Editing a Minibinder Against a Lipocalin-like Protein from Chitinophagaceae

The target was a lipocalin-like domain-containing protein from Chitinophagaceae, possibly a single domain of it. The site lay along its largely helical N-terminal stretch and on neighboring strand and loop residues.

Target sequence: MKNILLFGFFFCTLAGCKKIIESTQENLVVKAMTDGQWKVTRFKRDTADVTANFAPYLFQFRTDNTVEALNNNAVESKGSWAADAAARTIVSSFNNNAALTLQLLNGTWTITNNSWTFVEAIQTVNGEVRTLRLDK

Starting sequence of the 77-residue minibinder: DRLEILLFKRKFEQYEDFFRENGSPEEFEDFRRDFDEVFDNGGGEEEFRRFMRRFLEIFEQMDGEQREQIFQMYIPA

The two are predicted to dock like this:
């Protein structure tokens, strides 16, 4: 849908309705992310496709802002995540002891396309453009 | 701004049958009353909060295709 949602723009400024709209949008994003487990189905570093490195992983997002990387259905690593619906971003952070593949997910991802069942996102890290697709 | 509210209201009305089918009769009547208070009766912040809360409750009952249609309305690509 390309129509601008009236809630976000019409109830702008200091009105409490703007905060309600933003809170509802974030609630919907959180519900989508925390419902089920996600698989990385595309990860590119510039033009290099490194999706296969993510093959063993499923990701469980939780409402307490944690995300678990599951390897063969066992938790391998825990990170944190947060959504900002107004900025259209999802931030994630796995610590520096996590597998290097998981650390590729760190940072602020700008959402470029989405549905209830997939997310496409982009991030630039030190000049390298990274693209990500998650499916569930 | 008023035009955009009317366009949203019109889009929401297109999904009225969907909301009726996915809630109990009582939940749908409560939802509709809250909707009318916001859009037809000049409701304020509390009425709008109640409307959005009711919407989320109905959204949790939707199936996958229904969720997709509504999700895109609020979280556009």
């Amino acid at each position: 849908m390309k129509n601008i949602l009236l809630f976000g723009f019409f109830f702008c400024t200091l009105a409490g309705c703007k905060k309600i709209i933003e809170s509802t949008q974030e609630n919907l994003v959180v519900k989508a992310m925390t419902d089920g487990q996600w698989k990385v189905t595309r990860f590119k570093r510039d033009t290099a496709d490194v999706t296969a490195n993510f093959a063993p992983y499923l990701f469980q997002f939780r409402t307490d802002n944690t995300v678990e990387a599951l390897n063969n259905n066992a938790v391998e690593s825990k990170g944190s995540w947060a959504a900002d619906a107004a900025a259209r971003t999802i931030v994630s952070s796995f610590n520096n002891n996590a597998a290097l593949t998981l650390q590729l997910l760190n940072g602020t991802w700008t959402i470029t396309n989405n549905s209830w069942t997939f997310v496409e996102a982009i991030q630039t890290v030190n000049g390298e453009v990274r693209t990500l697709r998650l499916d569930k | 701004d008023r035009l955009e509210i009317l366009l949203f209201k019109r889009k929401f009305e297109q999904y009225e049958d969907f909301f009726r089918e996915n809630g109990s009769p009582e939940e749908f009547e409560d939802f509709r009353r809250d909707f009318d208070e916001v859009f037809d009766n000049g409701g304020g912040e509390e009425e709008f909060r109640r409307f959005m809360r009711r919407f989320l409750e109905i959204f949790e009952q939707m199936d996958g295709e229904q969720r997709e249609q509504i999700f895109q309305m609020y979280i556009p690509a």

All structures and binding outcomes were computed from modelled complexes rather than measured. In each round, a script edited the best design so far, here called the parent sequence.

1. The edit K11R replaced a lysine in binder helix 1, which had no assignable contacts because the starting design could not be placed reliably on the target. The variant showed essentially unchanged predicted binding and was not kept. Exchanging one positive side chain for another left the placement unresolved.

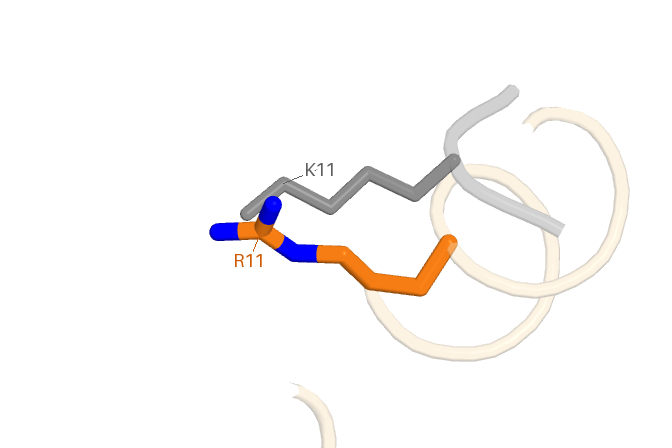
Binder edit K11R, with the old side chain gray and the new one orange; target residues, blue in close-ups, are too distant to appear here. Each close-up shows one of several predicted models, with close polar atoms joined by dashes; the text counts only contacts that most of the models share.

2. E68M replaced a glutamate in binder helix 4, also without known partners. The variant was expected to bind more weakly than the parent sequence and was discarded. It traded a charge for a nonpolar chain, but no dependable geometry emerged to explain the loss.

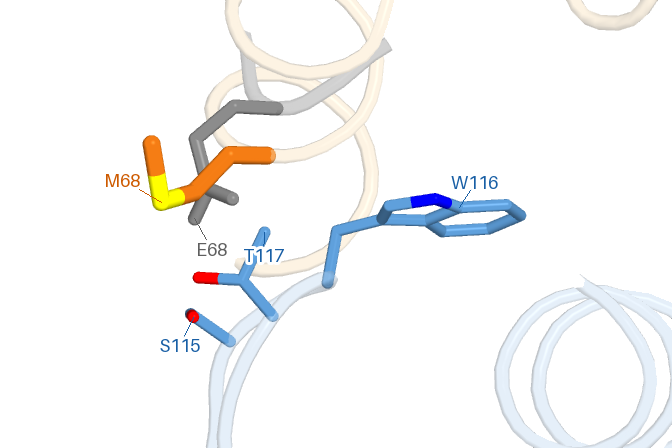
Binder edit E68M beside target S115, W116 and T117.

3. F8L+F71W changed phenylalanines in binder helices 1 and 4, neither with established contacts. The pair presumably made the binder inferior to the parent sequence and was dropped. One side chain shrank and the other grew, and their effects could not be separated in the still uncertain complex.

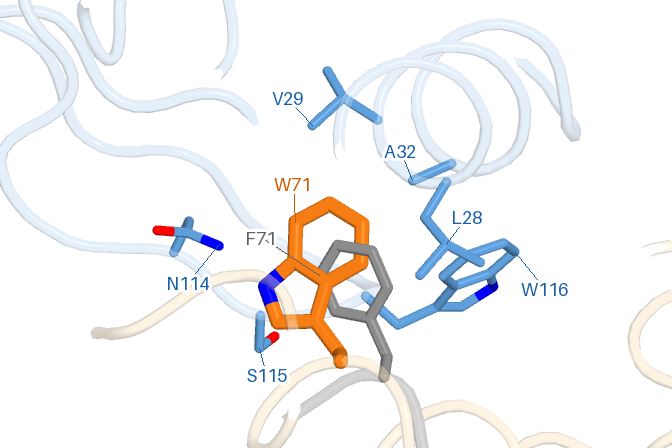
Binder edit F71W among target L28, V29, A32 and W116.

4. K11Y+Q72F put aromatic rings at polar positions in binder helices 1 and 4, whose partners were undefined. With both in place, the target was predicted to be engaged worse than by the parent sequence. The added rings brought no settled binding mode, and neither was retained.

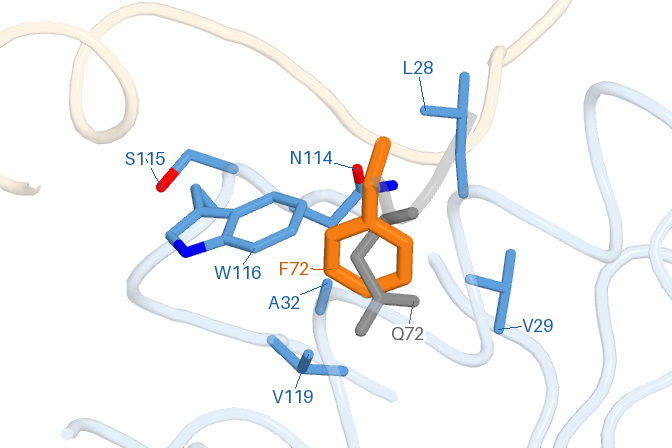
Binder edit Q72F near target L28, V29, A32, N114 and W116.

5. E45Q+E68N replaced glutamates in binder helices 3 and 4, both lacking defined contacts, with neutral amides. Predicted binding got worse, and the starting design remained the parent sequence. Both variants lacking binder E68 had now fared poorly, although their uncertain placement allowed no structural explanation.

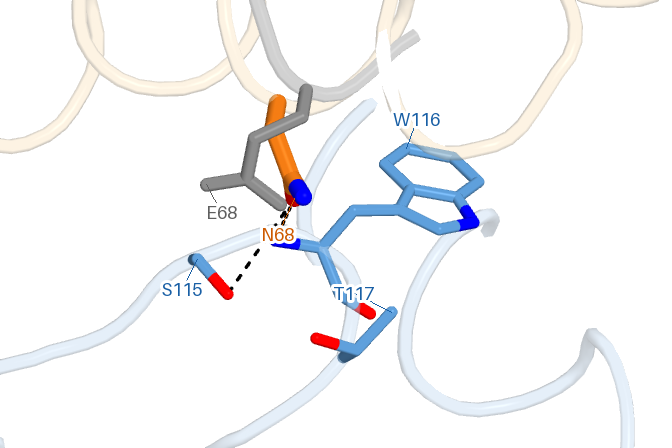
Binder edit E68N beside target S115, W116 and T117.

6. F48M+A77N altered binder helix 3 and the C-terminal residue, where no contacts could yet be assigned. In simulations, the variant was predicted to bind more favorably than the parent sequence and replaced it. A defined complex appeared: binder M48 rested against target C17 and I20, while binder N77 hydrogen-bonded to target N113. Flexible methionine may have fitted the helix surface better than a rigid ring, and the amide may have secured the tail, but neither edit was tested alone.

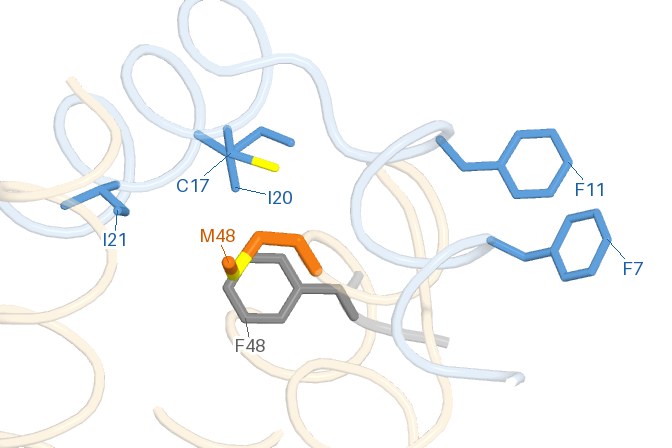
Binder edit F48M among target F7, F11, C17, I20 and I21.

7. F59M replaced a ring in binder helix 3 that lay against target L28 and W116. The variant showed poorer predicted binding and was rejected. It could no longer be positioned reliably, suggesting that the broad aromatic face seated the binder in a way methionine could not.

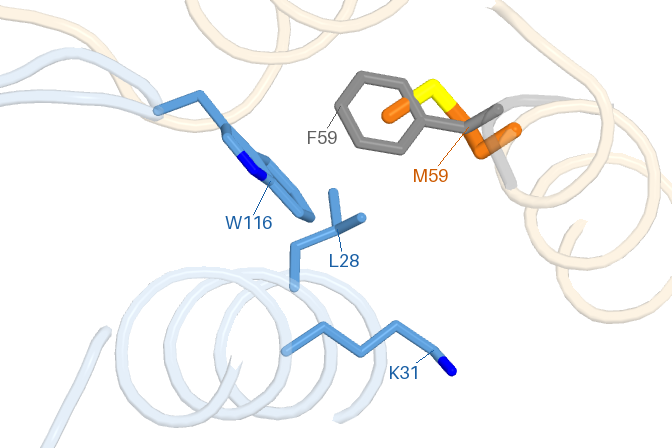
Binder edit F59M with target L28, K31 and W116.

8. E60D shortened an acid in binder helix 3 that touched target K31 and formed a salt bridge with it. The variant was expected to bind more tightly than the parent sequence and was carried forward. Aspartate preserved the salt bridge without the packing, perhaps because a shorter chain gave up less freedom in forming the same ion pair.

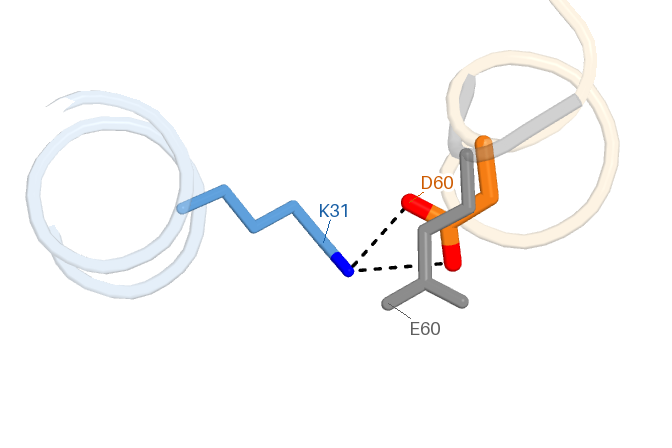
Binder edit E60D beside target K31.

9. F59P removed the binder ring that now contacted target L28, K31 and W116. The edit presumably made the binder far inferior to the parent sequence and was dropped. The defined binding mode again disappeared. Proline lacks a backbone amide hydrogen, so it probably disturbed helix 3 in addition to sacrificing the aromatic surface.

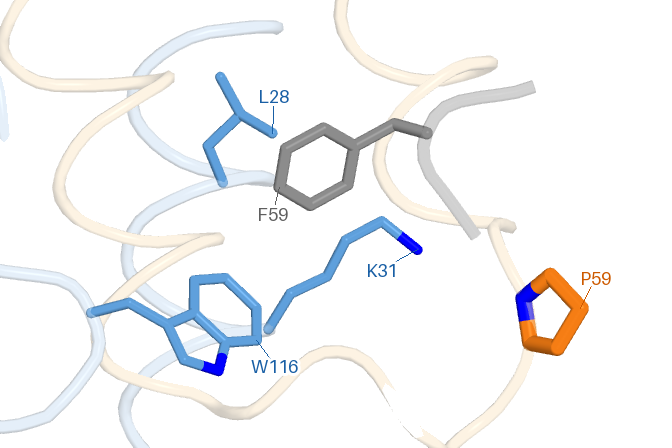
Binder edit F59P with target L28, K31 and W116.

10. I5M changed an isoleucine in binder helix 1 that only grazed target T13, L14, C17 and I21. With methionine in place, the target was predicted to be engaged worse than by the parent sequence, which was retained. The new chain settled against target C17, but binder M52 lost contact with target I21. The local gain may have cost better packing nearby.

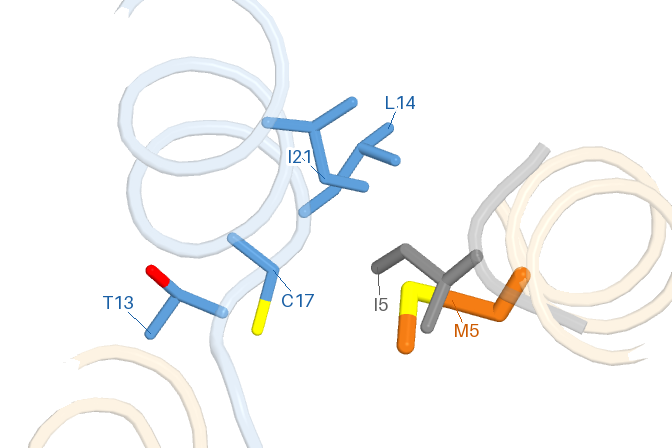
Binder edit I5M among target T13, L14, C17 and I21.

11. M52T replaced a methionine in binder helix 3 that spanned target I20, I21 and T24. Computed binding worsened, and the edit was discarded. Threonine merely brushed target S23, T24 and N27, and the binder shifted, separating its E4, R49 and L56 from target K18, I20 and T24, respectively. Methionine's nonpolar reach seemed to hold the helices in register.

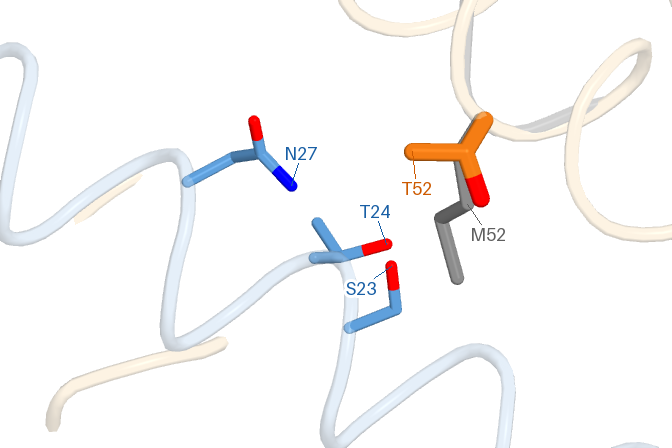
Binder edit M52T near target S23, T24 and N27.

12. Y74F removed the hydroxyl from a tyrosine in binder helix 4 that touched target L28 and made a backbone hydrogen bond to target Q25. In simulations of the complex, the variant was predicted to bind more favorably and became the parent sequence. The backbone bond persisted, although packing against target L28 lapsed and binder E68 lost its contact with target S115 and its hydrogen bond to target W116. These contacts did not explain the gain.

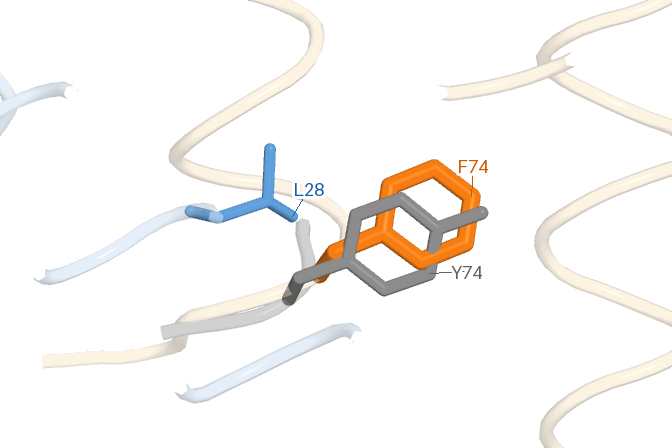
Binder edit Y74F beside target L28.

13. D1V replaced the binder's N-terminal aspartate, which touched target L14 and formed a salt bridge with target K18. The variant showed about the same predicted binding and was not adopted. Valine still met target L14, but the salt bridge vanished and binder R2 and I5 left that leucine. A new contact between binder M48 and target C12 may have compensated.

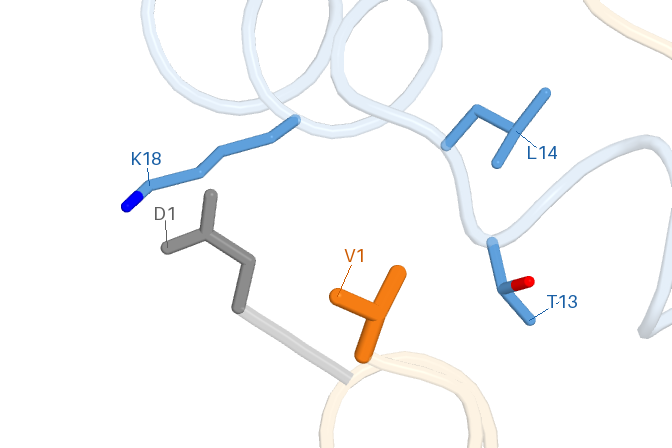
Binder edit D1V near target T13, L14 and K18.

14. E4F replaced a glutamate in binder helix 1 that lay against target K18 and paired with its charge. The variant was expected to bind more tightly than the parent sequence and succeeded it. The ring covered target K18, I21 and E22. Packing across isoleucine and the aliphatic stems of the charged residues apparently outweighed the lost salt bridge.

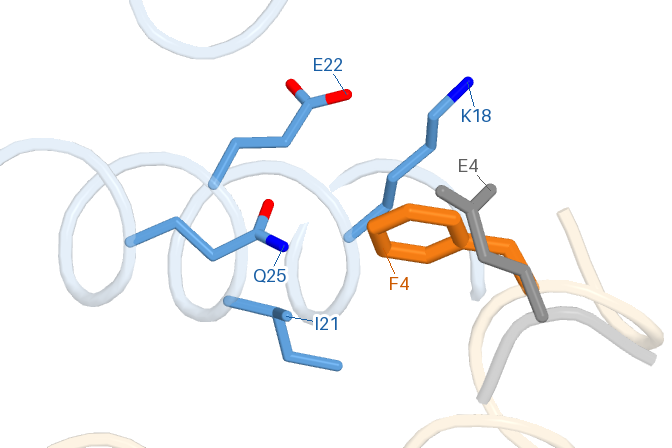
Binder edit E4F among target K18, I21, E22 and Q25.

15. L56E+R67K changed a leucine in binder helix 3 that contacted target T24, N27 and L28, and an arginine in helix 4 that rested on target W116. The pair presumably left the binder on par with the parent sequence and was not kept. Binder E56 gave up target L28 but gained a hydrogen bond to target N27 and a salt bridge with target K31, while binder K67 stayed on the tryptophan. Polar gains may have balanced the lost hydrophobic contact.

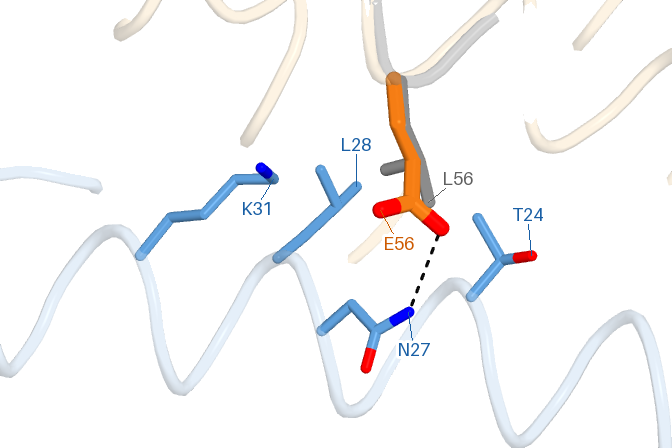
Binder edit L56E with target T24, N27, L28 and K31.

16. I75L altered a residue in the binder's C-terminal loop that nestled against target Q25, L28 and V29. With leucine in place, predicted engagement was worse than with the parent sequence, and isoleucine stayed. Leucine only skimmed the surface, and contacts with target L14 and W116 were lost elsewhere. Side-chain branching seemed to matter more than the new hydrogen bonds from binder E68 and Q72 to the target backbone.

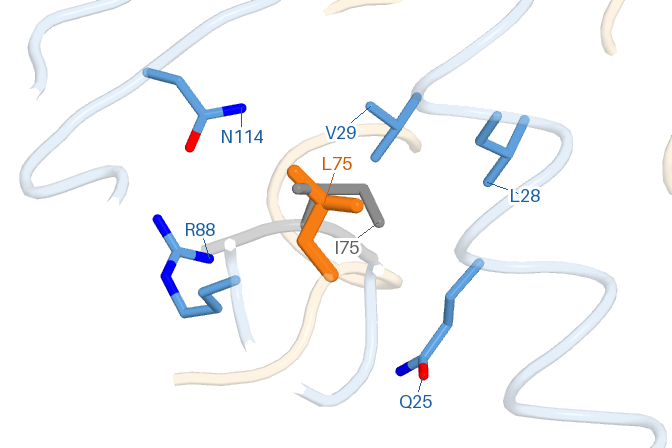
Binder edit I75L among target Q25, L28, V29, R88 and N114.

17. D1Y replaced the binder's terminal aspartate, then touching target L14 and K18 and salt-bridged to the latter. Predicted binding got far worse, and the edit was rejected. Tyrosine additionally reached target I21, but binder R2 and I5 lost target L14, and binder F4 lost target K18. Since valine had earlier removed the salt bridge without penalty, displacement of neighbors such as binder F4 by the bulky ring was the likelier cause.

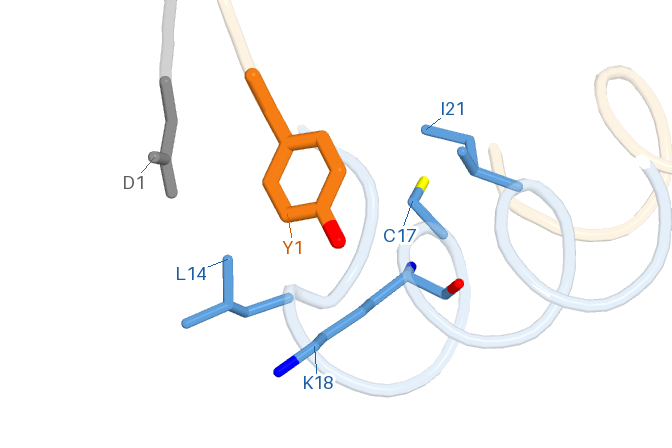
Binder edit D1Y near target L14, C17, K18 and I21.

18. D63N neutralized an aspartate in the loop between binder helices 3 and 4 that made no lasting contact with the target. In simulations, the variant was predicted to bind about as favorably as the parent sequence, which was kept. Asparagine likewise found no partner, consistent with a position outside the interface.

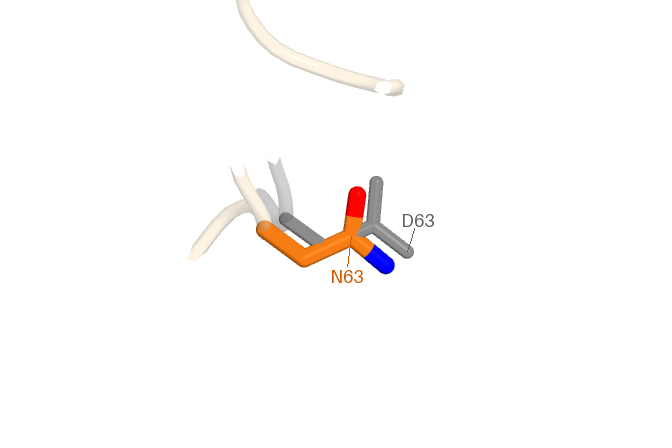
Binder edit D63N, with no target residue near enough to be shown.

19. M48A truncated the methionine in binder helix 3 that lay against target C17 and I20. The edit presumably made the binder far inferior to the parent sequence and was discarded. Alanine reached only target I20, binder E45 lost its hydrogen bond to target T13, and binder E68 traded packing against target W116 for a bond to its backbone. A methyl group was probably too short to support this end of the interface.

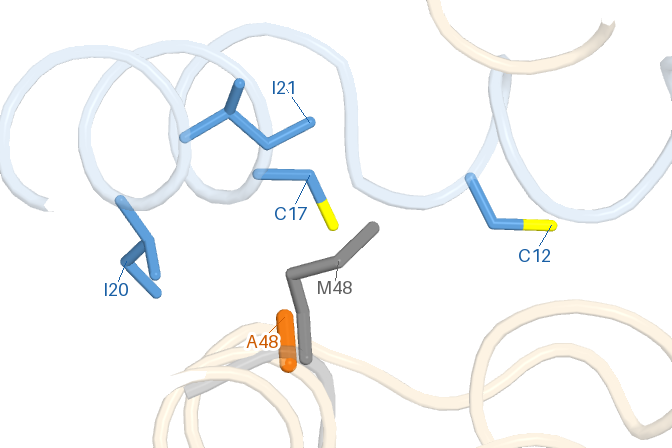
Binder edit M48A among target C12, C17, I20 and I21.

The best design came from round 14 and carried E4F+F48M+E60D+Y74F+A77N. It was predicted to bind far better than the starting design, through a well-defined interface.

Final sequence: DRLFILLFKRKFEQYEDFFRENGSPEEFEDFRRDFDEVFDNGGGEEEMRRFMRRFLEIFDQMDGEQREQIFQMFIPN

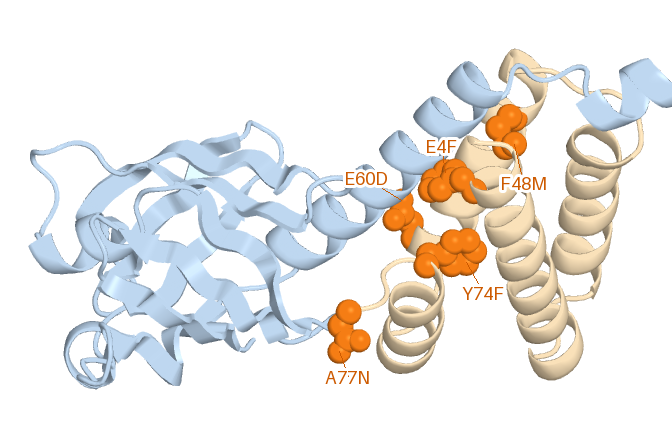
The final complex, with the target pale blue, the binder pale orange and side chains that differ from the start as orange spheres.

The predictions favored a closely fitted nonpolar surface along the target's helical stretch. Methionines at binder positions 48 and 52 covered target C17, I20, I21 and T24, and a phenylalanine at binder position 4 lay across target K18, I21 and E22. Farther along, target L28 was surrounded by binder F55, L56, F59, F71, F74 and I75, with binder F59 and F71 also meeting target W116. Among the residues tried there, phenylalanine was preferred at binder positions 59 and 74, and isoleucine at 75.

At the polar margins, the predictions favored a short acid at binder position 60, facing target K31. Binder N77 supplied a hydrogen bond to target N113, although its separate value was untested. The predictions disfavored shortening either methionine, replacing binder F59 with methionine or especially proline, placing methionine at binder position 5, and putting a bulky ring at the binder's N-terminus. Additional contacts offered no predicted advantage when they came at the expense of neighboring packing.